Editing a minibinder against a Mesorhizobium tetratricopeptide repeat protein

The target was a tetratricopeptide repeat protein from an unclassified Mesorhizobium.

Target sequence: MGWALWEKNDCEAALTAMRKMSRIPSGAHRMVAGIHACLGNQREAKEALAVSLKDSPGDSISQQRKQWEKNYTAPGTLERWIGHMRFAGLPE

Starting binder sequence: SNLSSEERKEYKKPIFFMFFLTVREQGLSEEKGEKIYKVLKKYVEDEEFDSDKALKEILEILKDNDEDFLKFVRKLFKEFAELIQ

Computed backbone of the complex, before any changes:
């Protein structure tokens, strides 16, 4: 069972789950952007991130690094996520 | 549209997987992430473990996090739970 994630199969499974949802919860748009970034769908990733930024206009790569630094010590996981956020257009 | 029992089991797992990813990518510690993951697994697999019990356990794990994060998680969980209905 794939509860541990960010392999390609897991991004595709997450996209499939998104397609079954009648709506995207307001707090999940950044994760939608991350899923699309993982799959190489830059247009969709940018669109989802723009929606996320309406709810969180101060969000940025530097803000996410500071928040993660307090909670995680696994830098490889953070850098992959940051890569997805850059791909989707999150400002520095 | 209504989901069958079998469809709900297959649908519930990836939906609450999305919830977990969303909360984790807000900067969740590894220890709290593992605890929340176990609560969600129980919620998906145990028909008697309902959404109210799951949310209560998740918020207890996060009780020392700031109030804004707890409000975010509570709202997010409820929105995801509505998708299973």
């Amino acid at each position: 069972m794939g509860w541990a994630l960010w392999e390609k199969n897991d991004c595709e499974a997450a996209l499939t789950a998104m397609r079954k949802m009648s709506r995207i919860p307001s707090g999940a748009h950044r994760m939608v952007a991350g899923i699309h970034a993982c799959l190489g769908n830059q247009r969709e990733a940018k669109e989802a991130l723009a929606v996320s930024l309406k709810d969180s206009p101060g969000d940025s790569i530097s803000q996410q690094r500071k928040q993660w630094e307090k909670n995680y010590t696994a830098p490889g996981t953070l850098e992959r996520w940051i890569g997805h956020m850059r791909f989707a257009g999150l400002p520095e | 549209s209504n989901l069958s029992s079998e469809e709900r089991k297959e649908y519930k797992k990836p939906i609450f997987f999305m919830f977990f990813l969303t909360v984790r990518e807000q900067g969740l510690s590894e220890e709290k992430g593992e605890k929340i993951y176990k609560v969600l697994k129980k919620y998906v697999e145990d028909e008697e473990f309902d959404s109210d019990k799951a949310l209560k356990e998740i918020l207890e794990i996060l009780k020392d996090n700031d109030e804004d994060f707890l409000k975010f998680v509570r709202k997010l969980f409820k929105e995801f739970a509505e998708l299973i209905q």

None of these binders was made or assayed; all structures and effects on binding are predictions.

Step 1 tried Y11W+E79Q. Binder Tyr11, in helix 1, had grazed target Ser22, and Glu79, in helix 4, had rested on target Pro25. The pair scored below the starting design, which remained the current lead. The variant could not be placed reliably, so its contacts offered no explanation.

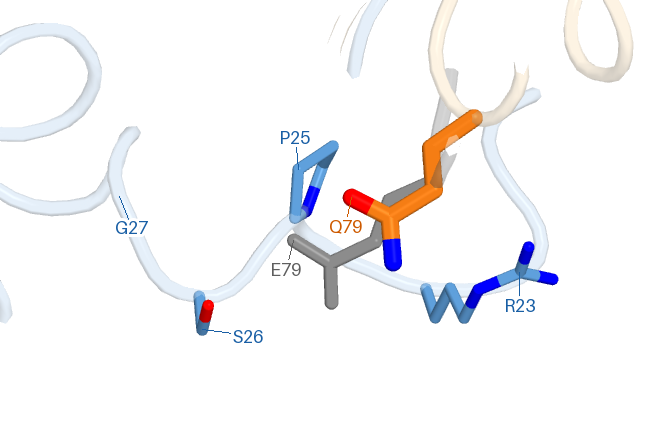
E79Q near target Arg23, Pro25 and Ser26, with the old side chain gray, the new one orange and target residues blue. Each close-up shows one of several predicted models, with close polar atoms joined by dashes; the description keeps to bonds found in a majority of the models.

Step 2 made P14Q+Q26F in helix 1, where Pro14 had touched target Ala17 and Gln26 had made a backbone hydrogen bond with target Gln67. The edits were predicted to be tolerated, with no real gain, and were not kept. Gln14 hydrogen-bonded to target Lys20, Phe26 lay against target Arg30 and Gln67, and binder Phe17 reached target Trp6. The new contacts may simply have balanced the old.

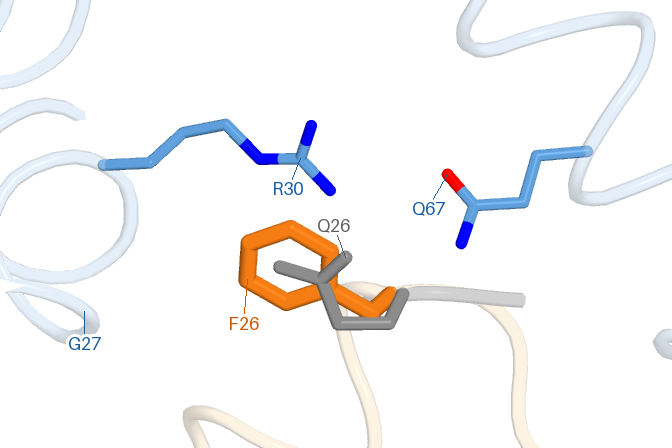
Q26F beside target Gly27, Arg30 and Gln67.

Step 3 combined Q26M+G27S+Y37V+L40I. Binder Gln26 and loop residue Gly27 had made backbone hydrogen bonds with target Gln67 and Asn71, respectively. In helix 2, Tyr37 had brushed target Met1 and Leu40 had lacked a lasting contact. The result was a large predicted loss, with no dependable binding geometry. The loop may have needed glycine's flexibility, though that edit was not isolated.

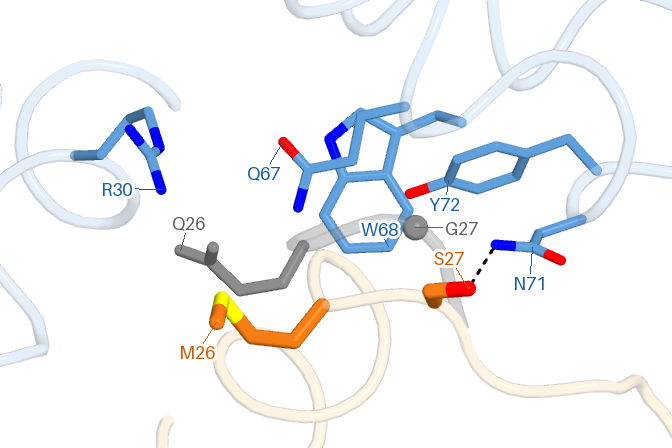
Q26M+G27S with target Arg30, Gln67 and Asn71.

Step 4 introduced R24G+E25F+F72I+F80L. Binder Glu25 had sat against target Met31, Trp68 and Trp81, and Phe80 against target Met21, Pro25 and Ala28. Arg24 had skimmed target Trp6 and Trp68, and Phe72 target Gly27. The set was computed to be strongly unfavorable, and its placement was uncertain. Crowding at binder position 25 or reduced nonpolar coverage at 80 could have contributed.

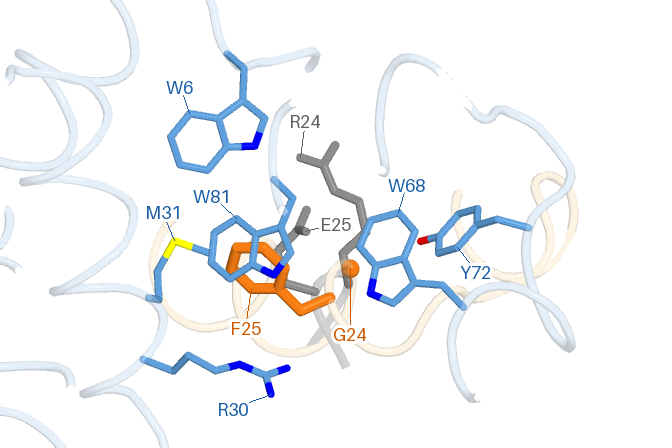
R24G+E25F overlaid on the earlier pose, with target Trp6, Met31, Trp68 and Trp81.

Step 5 paired F17Y+L28R. Binder Phe17, in helix 1, had lightly touched target Asp10, and loop residue Leu28 target Asn71 and Tyr72. The variant scored far below the current lead. No reliable complex emerged to show which edit was responsible.

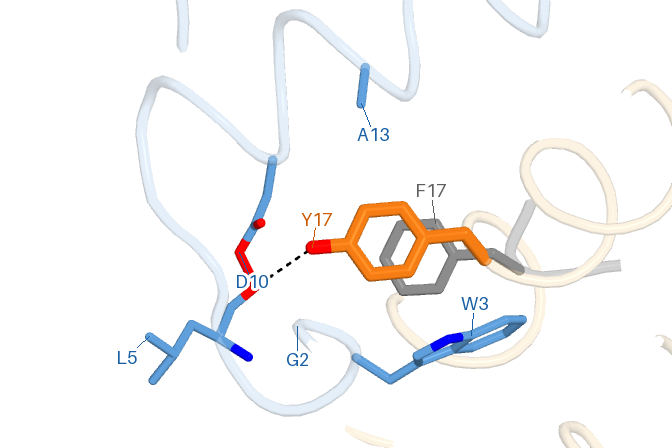
F17Y near target Trp3, Leu5 and Asp10.

Step 6 applied K13S+I15A+E25H+L40E. Of these binder residues, only Glu25 had been well engaged, including a backbone hydrogen bond with target Trp68; Ile15 had grazed target Met21. By the model, the variant was less likely to bind. The binder shifted, and His25 met target Trp6, Met31 and Trp81 without that bond, suggesting that a ring fitted poorly there.

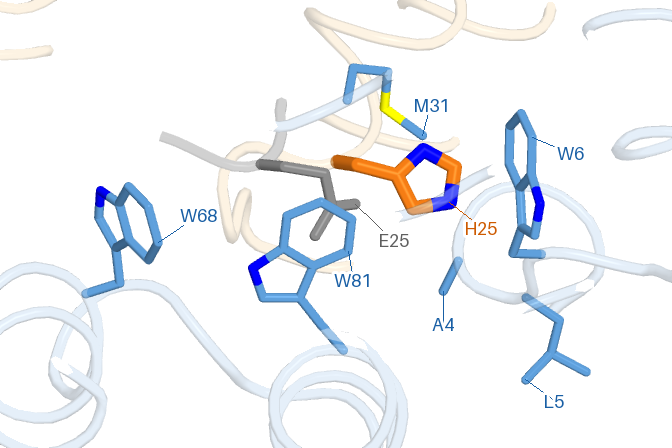
E25H among target Trp6, Met31, Trp68 and Trp81.

Step 7 added two hydroxyls to helix 1 through F17Y+F20Y. The phenylalanines had only skimmed target Asp10 and Trp3, respectively. This was a predicted gain and became the current lead. Tyr17 hydrogen-bonded to the backbone of target Leu5 and lay against Leu5, Trp6 and Ala14, while binder Tyr20 and Tyr37 also met that tryptophan. Binder Arg24 gained a hydrogen bond to target Asn9 and Glu25 a salt bridge to target Arg30, although Met18 left target Ala14. Better engagement of the target's N-terminal region probably helped. Step 5 had also contained F17Y, so the accompanying edit mattered.

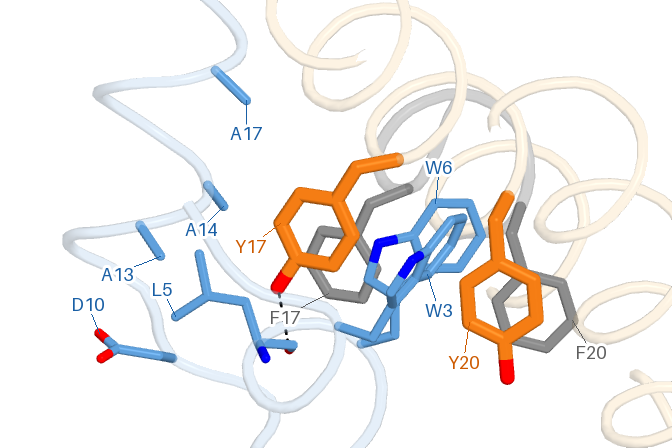
F17Y+F20Y with target Leu5, Trp6 and Ala14.

Step 8 tried E10G+Y17S+T22M+S29A. Binder Tyr17 had held target Leu5, Trp6 and Ala14, and Thr22 had contacted target Ala28. Ser29 had brushed target Asn71 to Thr73, while Glu10 had no stable partner. The combination was predicted to be very damaging and gave no trustworthy pose. Losing the ring at 17 or overfilling the space at 22 were plausible causes.

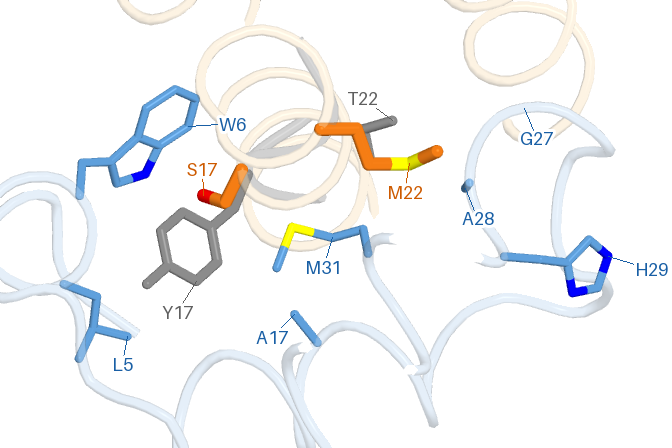
Y17S+T22M overlaid on the earlier pose, with target Leu5, Trp6 and Ala28.

Step 9 made Y17F+T22I, removing the hydroxyls from the binder residues facing target Leu5 and Ala28. It scored far below the current lead and could not be positioned with confidence. Phenylalanine cannot make tyrosine's side-chain hydrogen bond and isoleucine is bulkier than threonine, so either might have mattered.

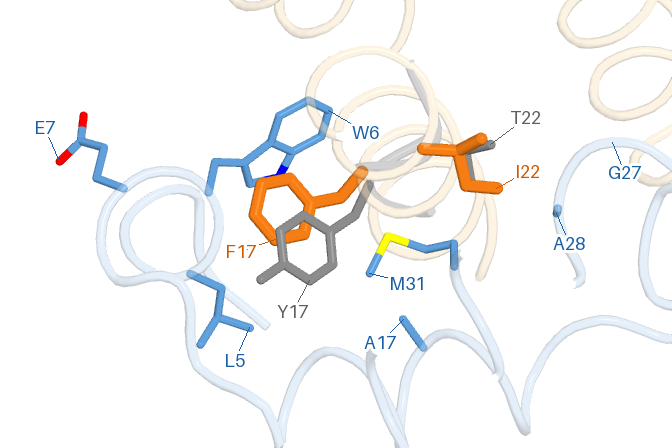
Y17F+T22I overlaid on the earlier pose, with target Leu5, Trp6 and Ala28.

Step 10 combined E25M+E30F+L40R+F80Y. Binder Glu25 had paired with target Arg30, Glu30 had grazed target Ala74, Leu40 had come to touch target Trp6, and Phe80 had covered target Met21, Pro25 and Ala28. A large predicted loss followed. Without a credible pose, the cause stayed unresolved.

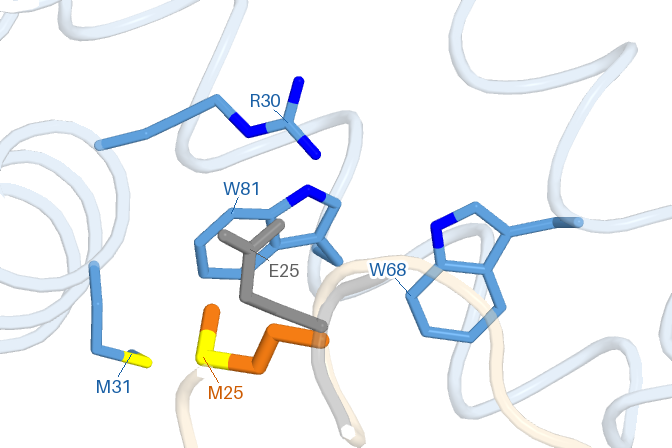
E25M overlaid on the earlier pose, with target Arg30, Met31, Trp68 and Trp81.

Step 11 used Y17I+E25Q, changing the binder residues bonded to target Leu5 and Arg30. The pair was computed to be highly unfavorable. Ile17 touched only target Ala17, while Gln25 kept target Met31 and Trp81 and bonded to target Tyr72, without the salt bridge. Binder Tyr37 and Glu45 lost target Trp6 and Trp3, respectively, so release of the N-terminal region may have been costly.

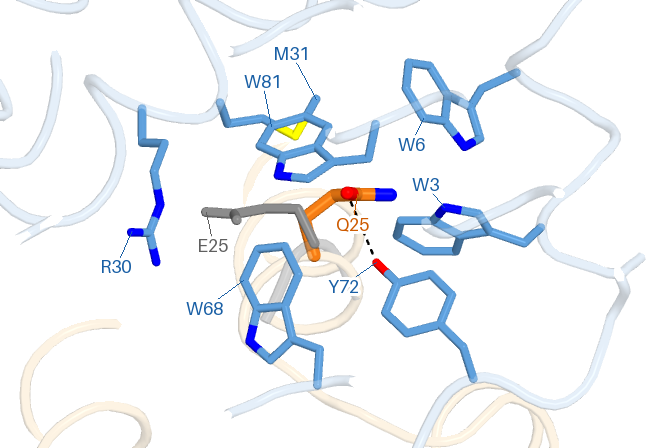
E25Q among target Arg30, Met31, Tyr72 and Trp81.

Step 12 introduced Y17R+Y37F. Binder Tyr17 had contacted target Leu5, Trp6 and Ala14, and Tyr37 target Trp3 and Trp6. The variant scored below the current lead. Phe37 retained both tryptophans, whereas Arg17 held only target Trp6, bonding to its backbone. That narrower contact seemed the likelier cause.

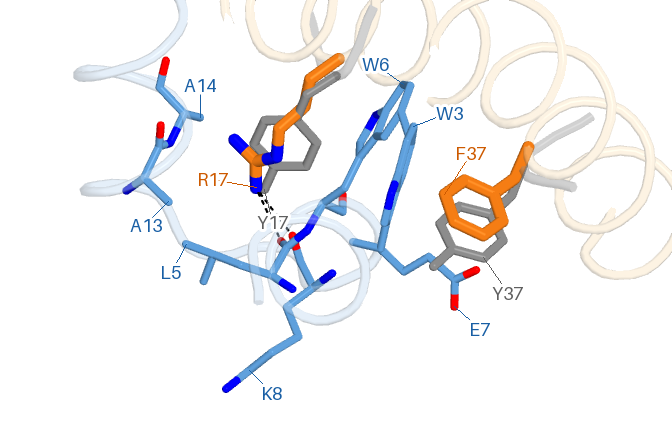
Y17R+Y37F with target Trp3, Leu5, Trp6 and Ala14.

Step 13 applied Y17E+Q26M+Y37L+K41M. Binder Tyr17, Tyr37 and Lys41 had all engaged the target's N-terminal region, while Gln26 had loosely met target Arg30, Gln67, Trp68 and Asn71. The model rated this variant much less likely to bind. Glu17 moved to target Ala17 and Leu37 only grazed target Trp3, though Met41 still held it. Binder Thr22, Arg24 and Glu25 also lost interactions. New contacts from Met26 to target Trp68 and from Glu79 to target Gly27 apparently did not compensate.

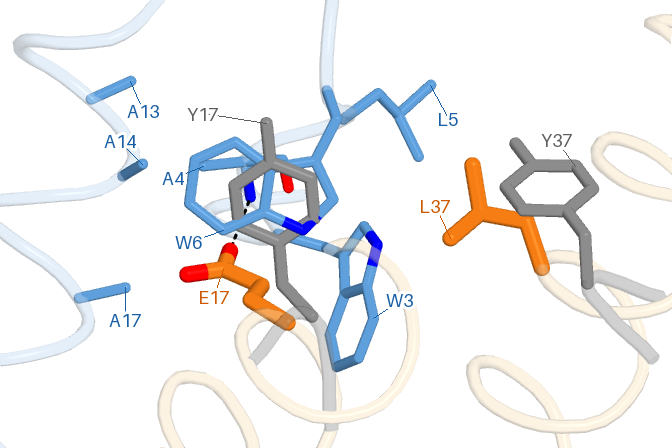
Y17E+Y37L near target Trp3, Leu5, Trp6 and Ala17.

Step 14 paired P14A+K41Q. Binder Pro14 had rested on target Ala17 and Lys20, and Lys41 on target Trp3. The edits were predicted to be advantageous and joined the current lead. Ala14 kept both partners, while Gln41 had no lasting contact. Binder Ile15 settled on target Met21 and Glu25 engaged target Arg30 more fully, but Tyr20, Arg24 and Tyr37 lost contacts near the target's N terminus. Alanine may have steadied helix 1 by restoring the backbone NH that proline lacks, although the edits were not separated.

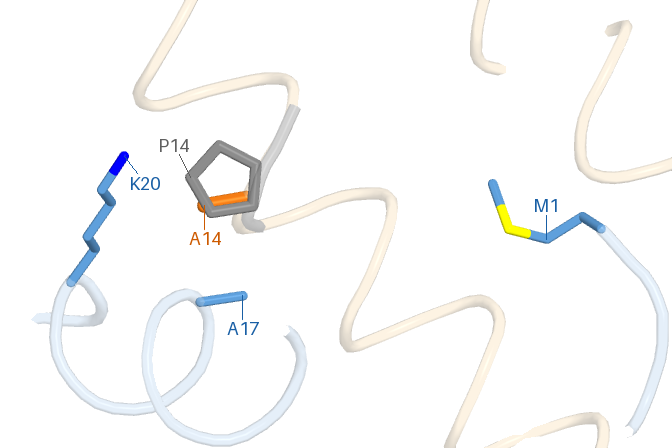
P14A beside target Met1, Ala17 and Lys20.

Step 15 tried L21N+E25Q in helix 1. Leu21 had lain against target Ala14 and Met31, and Glu25 against target Arg30, Met31 and Trp81. This was a predicted loss. Asn21 bonded to the backbone of target Trp3 and touched target Leu5 and Met31. Gln25 stayed among nonpolar residues but lost the bonds to target Arg30 and Trp68. Those losses, or a polar amide replacing leucine, could have explained the result.

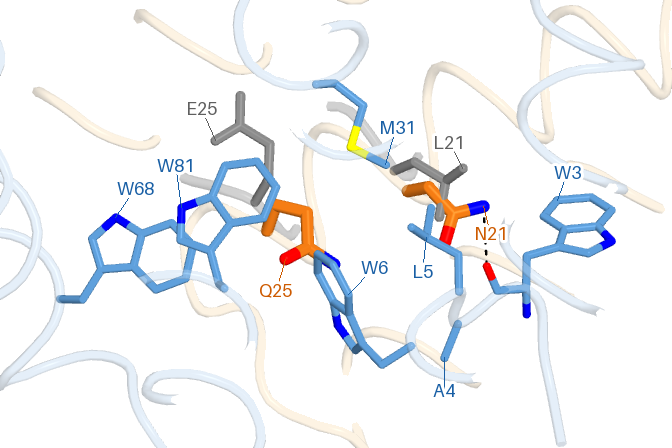
L21N+E25Q with target Trp3, Leu5, Met31 and Trp81.

Step 16 combined Y11F+A14G+S29Y+L83S. Binder Ala14 had touched target Ala17 and Lys20, and Leu83 target Met21, Arg23 and Pro25; Tyr11 and Ser29 had made only glancing contacts. The set scored far below the current lead and had no reliable placement. Glycine may have loosened helix 1, and serine may have uncovered a nonpolar patch.

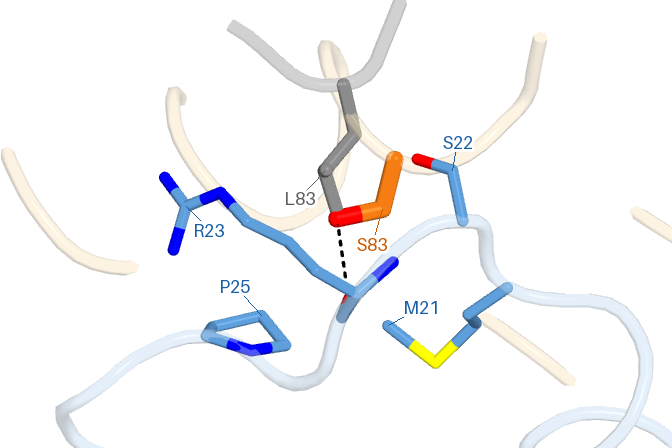
L83S near target Met21, Arg23 and Pro25.

Step 17 made Y20D+E25R+E79Y+F80L. Binder Tyr20 had skimmed target Met1 and Leu5, Glu25 had paired with target Arg30, Glu79 had bonded to target Ser26, and Phe80 had covered the patch around target Pro25. The edits were predicted to be severely damaging, and the pose was uncertain. A long, positive side chain beside target Arg30 was one of several possible liabilities.

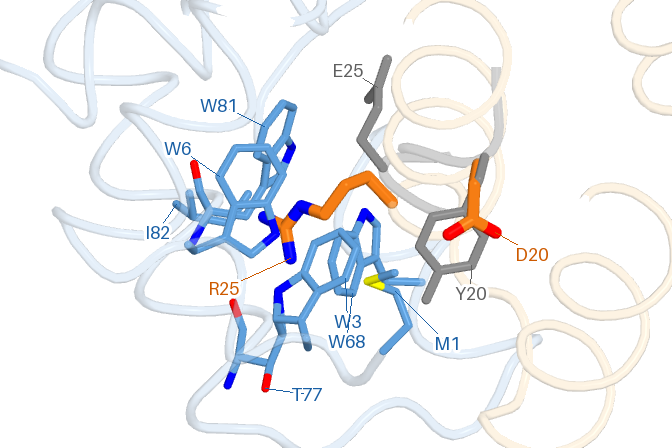
Y20D+E25R overlaid on the earlier pose, with target Trp3, Trp6, Trp68 and Trp81.

Step 18 introduced L28W+E82L. Binder Leu28 had brushed target Asn71 and Thr73, and Glu82, in helix 4, had formed a salt bridge with target Arg23. The pair was computed to be unfavorable. Trp28 reached target Trp3, but Leu82 hardly met the arginine, and binder Glu25 lost some contact with target Arg30. The missing salt bridge at 82 plausibly contributed.

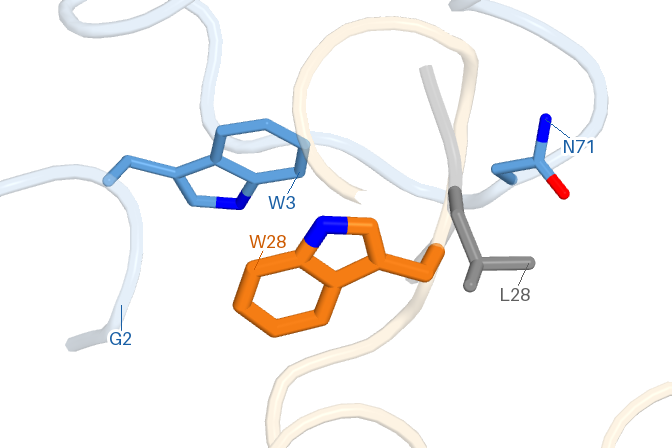
L28W with target Gly2, Trp3 and Asn71.

Step 19 applied E25A+Q26Y+V39L+D46A. Binder Glu25 had formed its salt bridge with target Arg30, and Gln26 had bonded to target Gln67; Val39 and Asp46 had no persistent partners. The variant scored above the current lead and replaced it. Ala25 kept backbone hydrogen bonds with target Arg30 and Trp68 and still fitted against target Arg30, Met31 and Trp81. Tyr26 lay along target Arg30 and Gln67 and made a backbone bond with target Asn71. The salt bridge thus appeared dispensable here, perhaps because a small, helix-favoring residue let the backbone sit close, but no single edit could be credited.

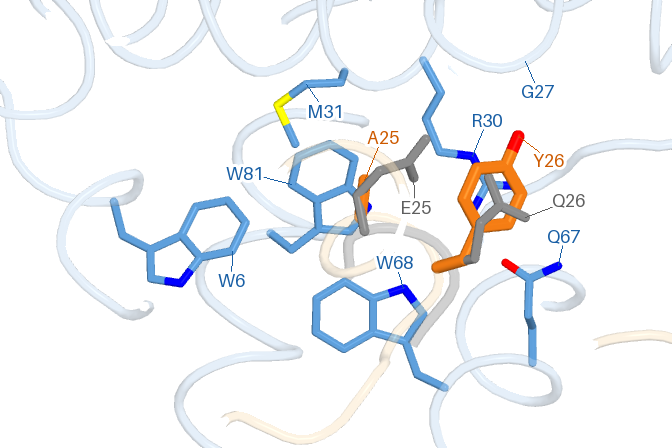
E25A+Q26Y among target Arg30, Met31, Gln67, Trp68 and Trp81.

The step 19 design was the best overall and, by the model, far more likely to bind than the start. It carried P14A+F17Y+F20Y+E25A+Q26Y+V39L+K41Q+D46A.

Final binder sequence: SNLSSEERKEYKKAIFYMFYLTVRAYGLSEEKGEKIYKLLQKYVEAEEFDSDKALKEILEILKDNDEDFLKFVRKLFKEFAELIQ

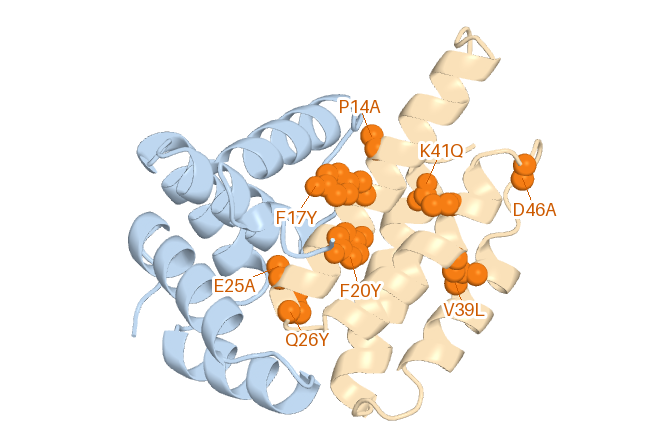
The final complex, with the target pale blue, the binder pale orange and side chains that differ from the start as orange spheres.

The predictions favored an interface carried by binder helices 1 and 4. On helix 1, that meant alanine at 14, nonpolar Met18 and Leu21 against target Ile35 and Met31, and compact Thr22 against target Ala28. Tyrosines at 17 and 20 were favored together, though their contacts moved, ending at target Ala14 and the backbone of target Gly2. Near target Arg30, the best arrangement was a small residue at 25 that preserved the backbone bonds, followed by Tyr26 and Gly27. On helix 4, it kept nonpolar Phe80 and Leu83 around target Pro25, Glu79 bonded to target Ser26, and Glu82 paired with target Arg23.

The predictions disfavored variants that replaced binder Tyr17, enlarged Thr22, put rings or other long side chains in place of Glu25, made Leu21 or Leu83 polar, or altered Glu79, Phe80 or Glu82. Every such edit came with others, so these preferences were inferred from combinations.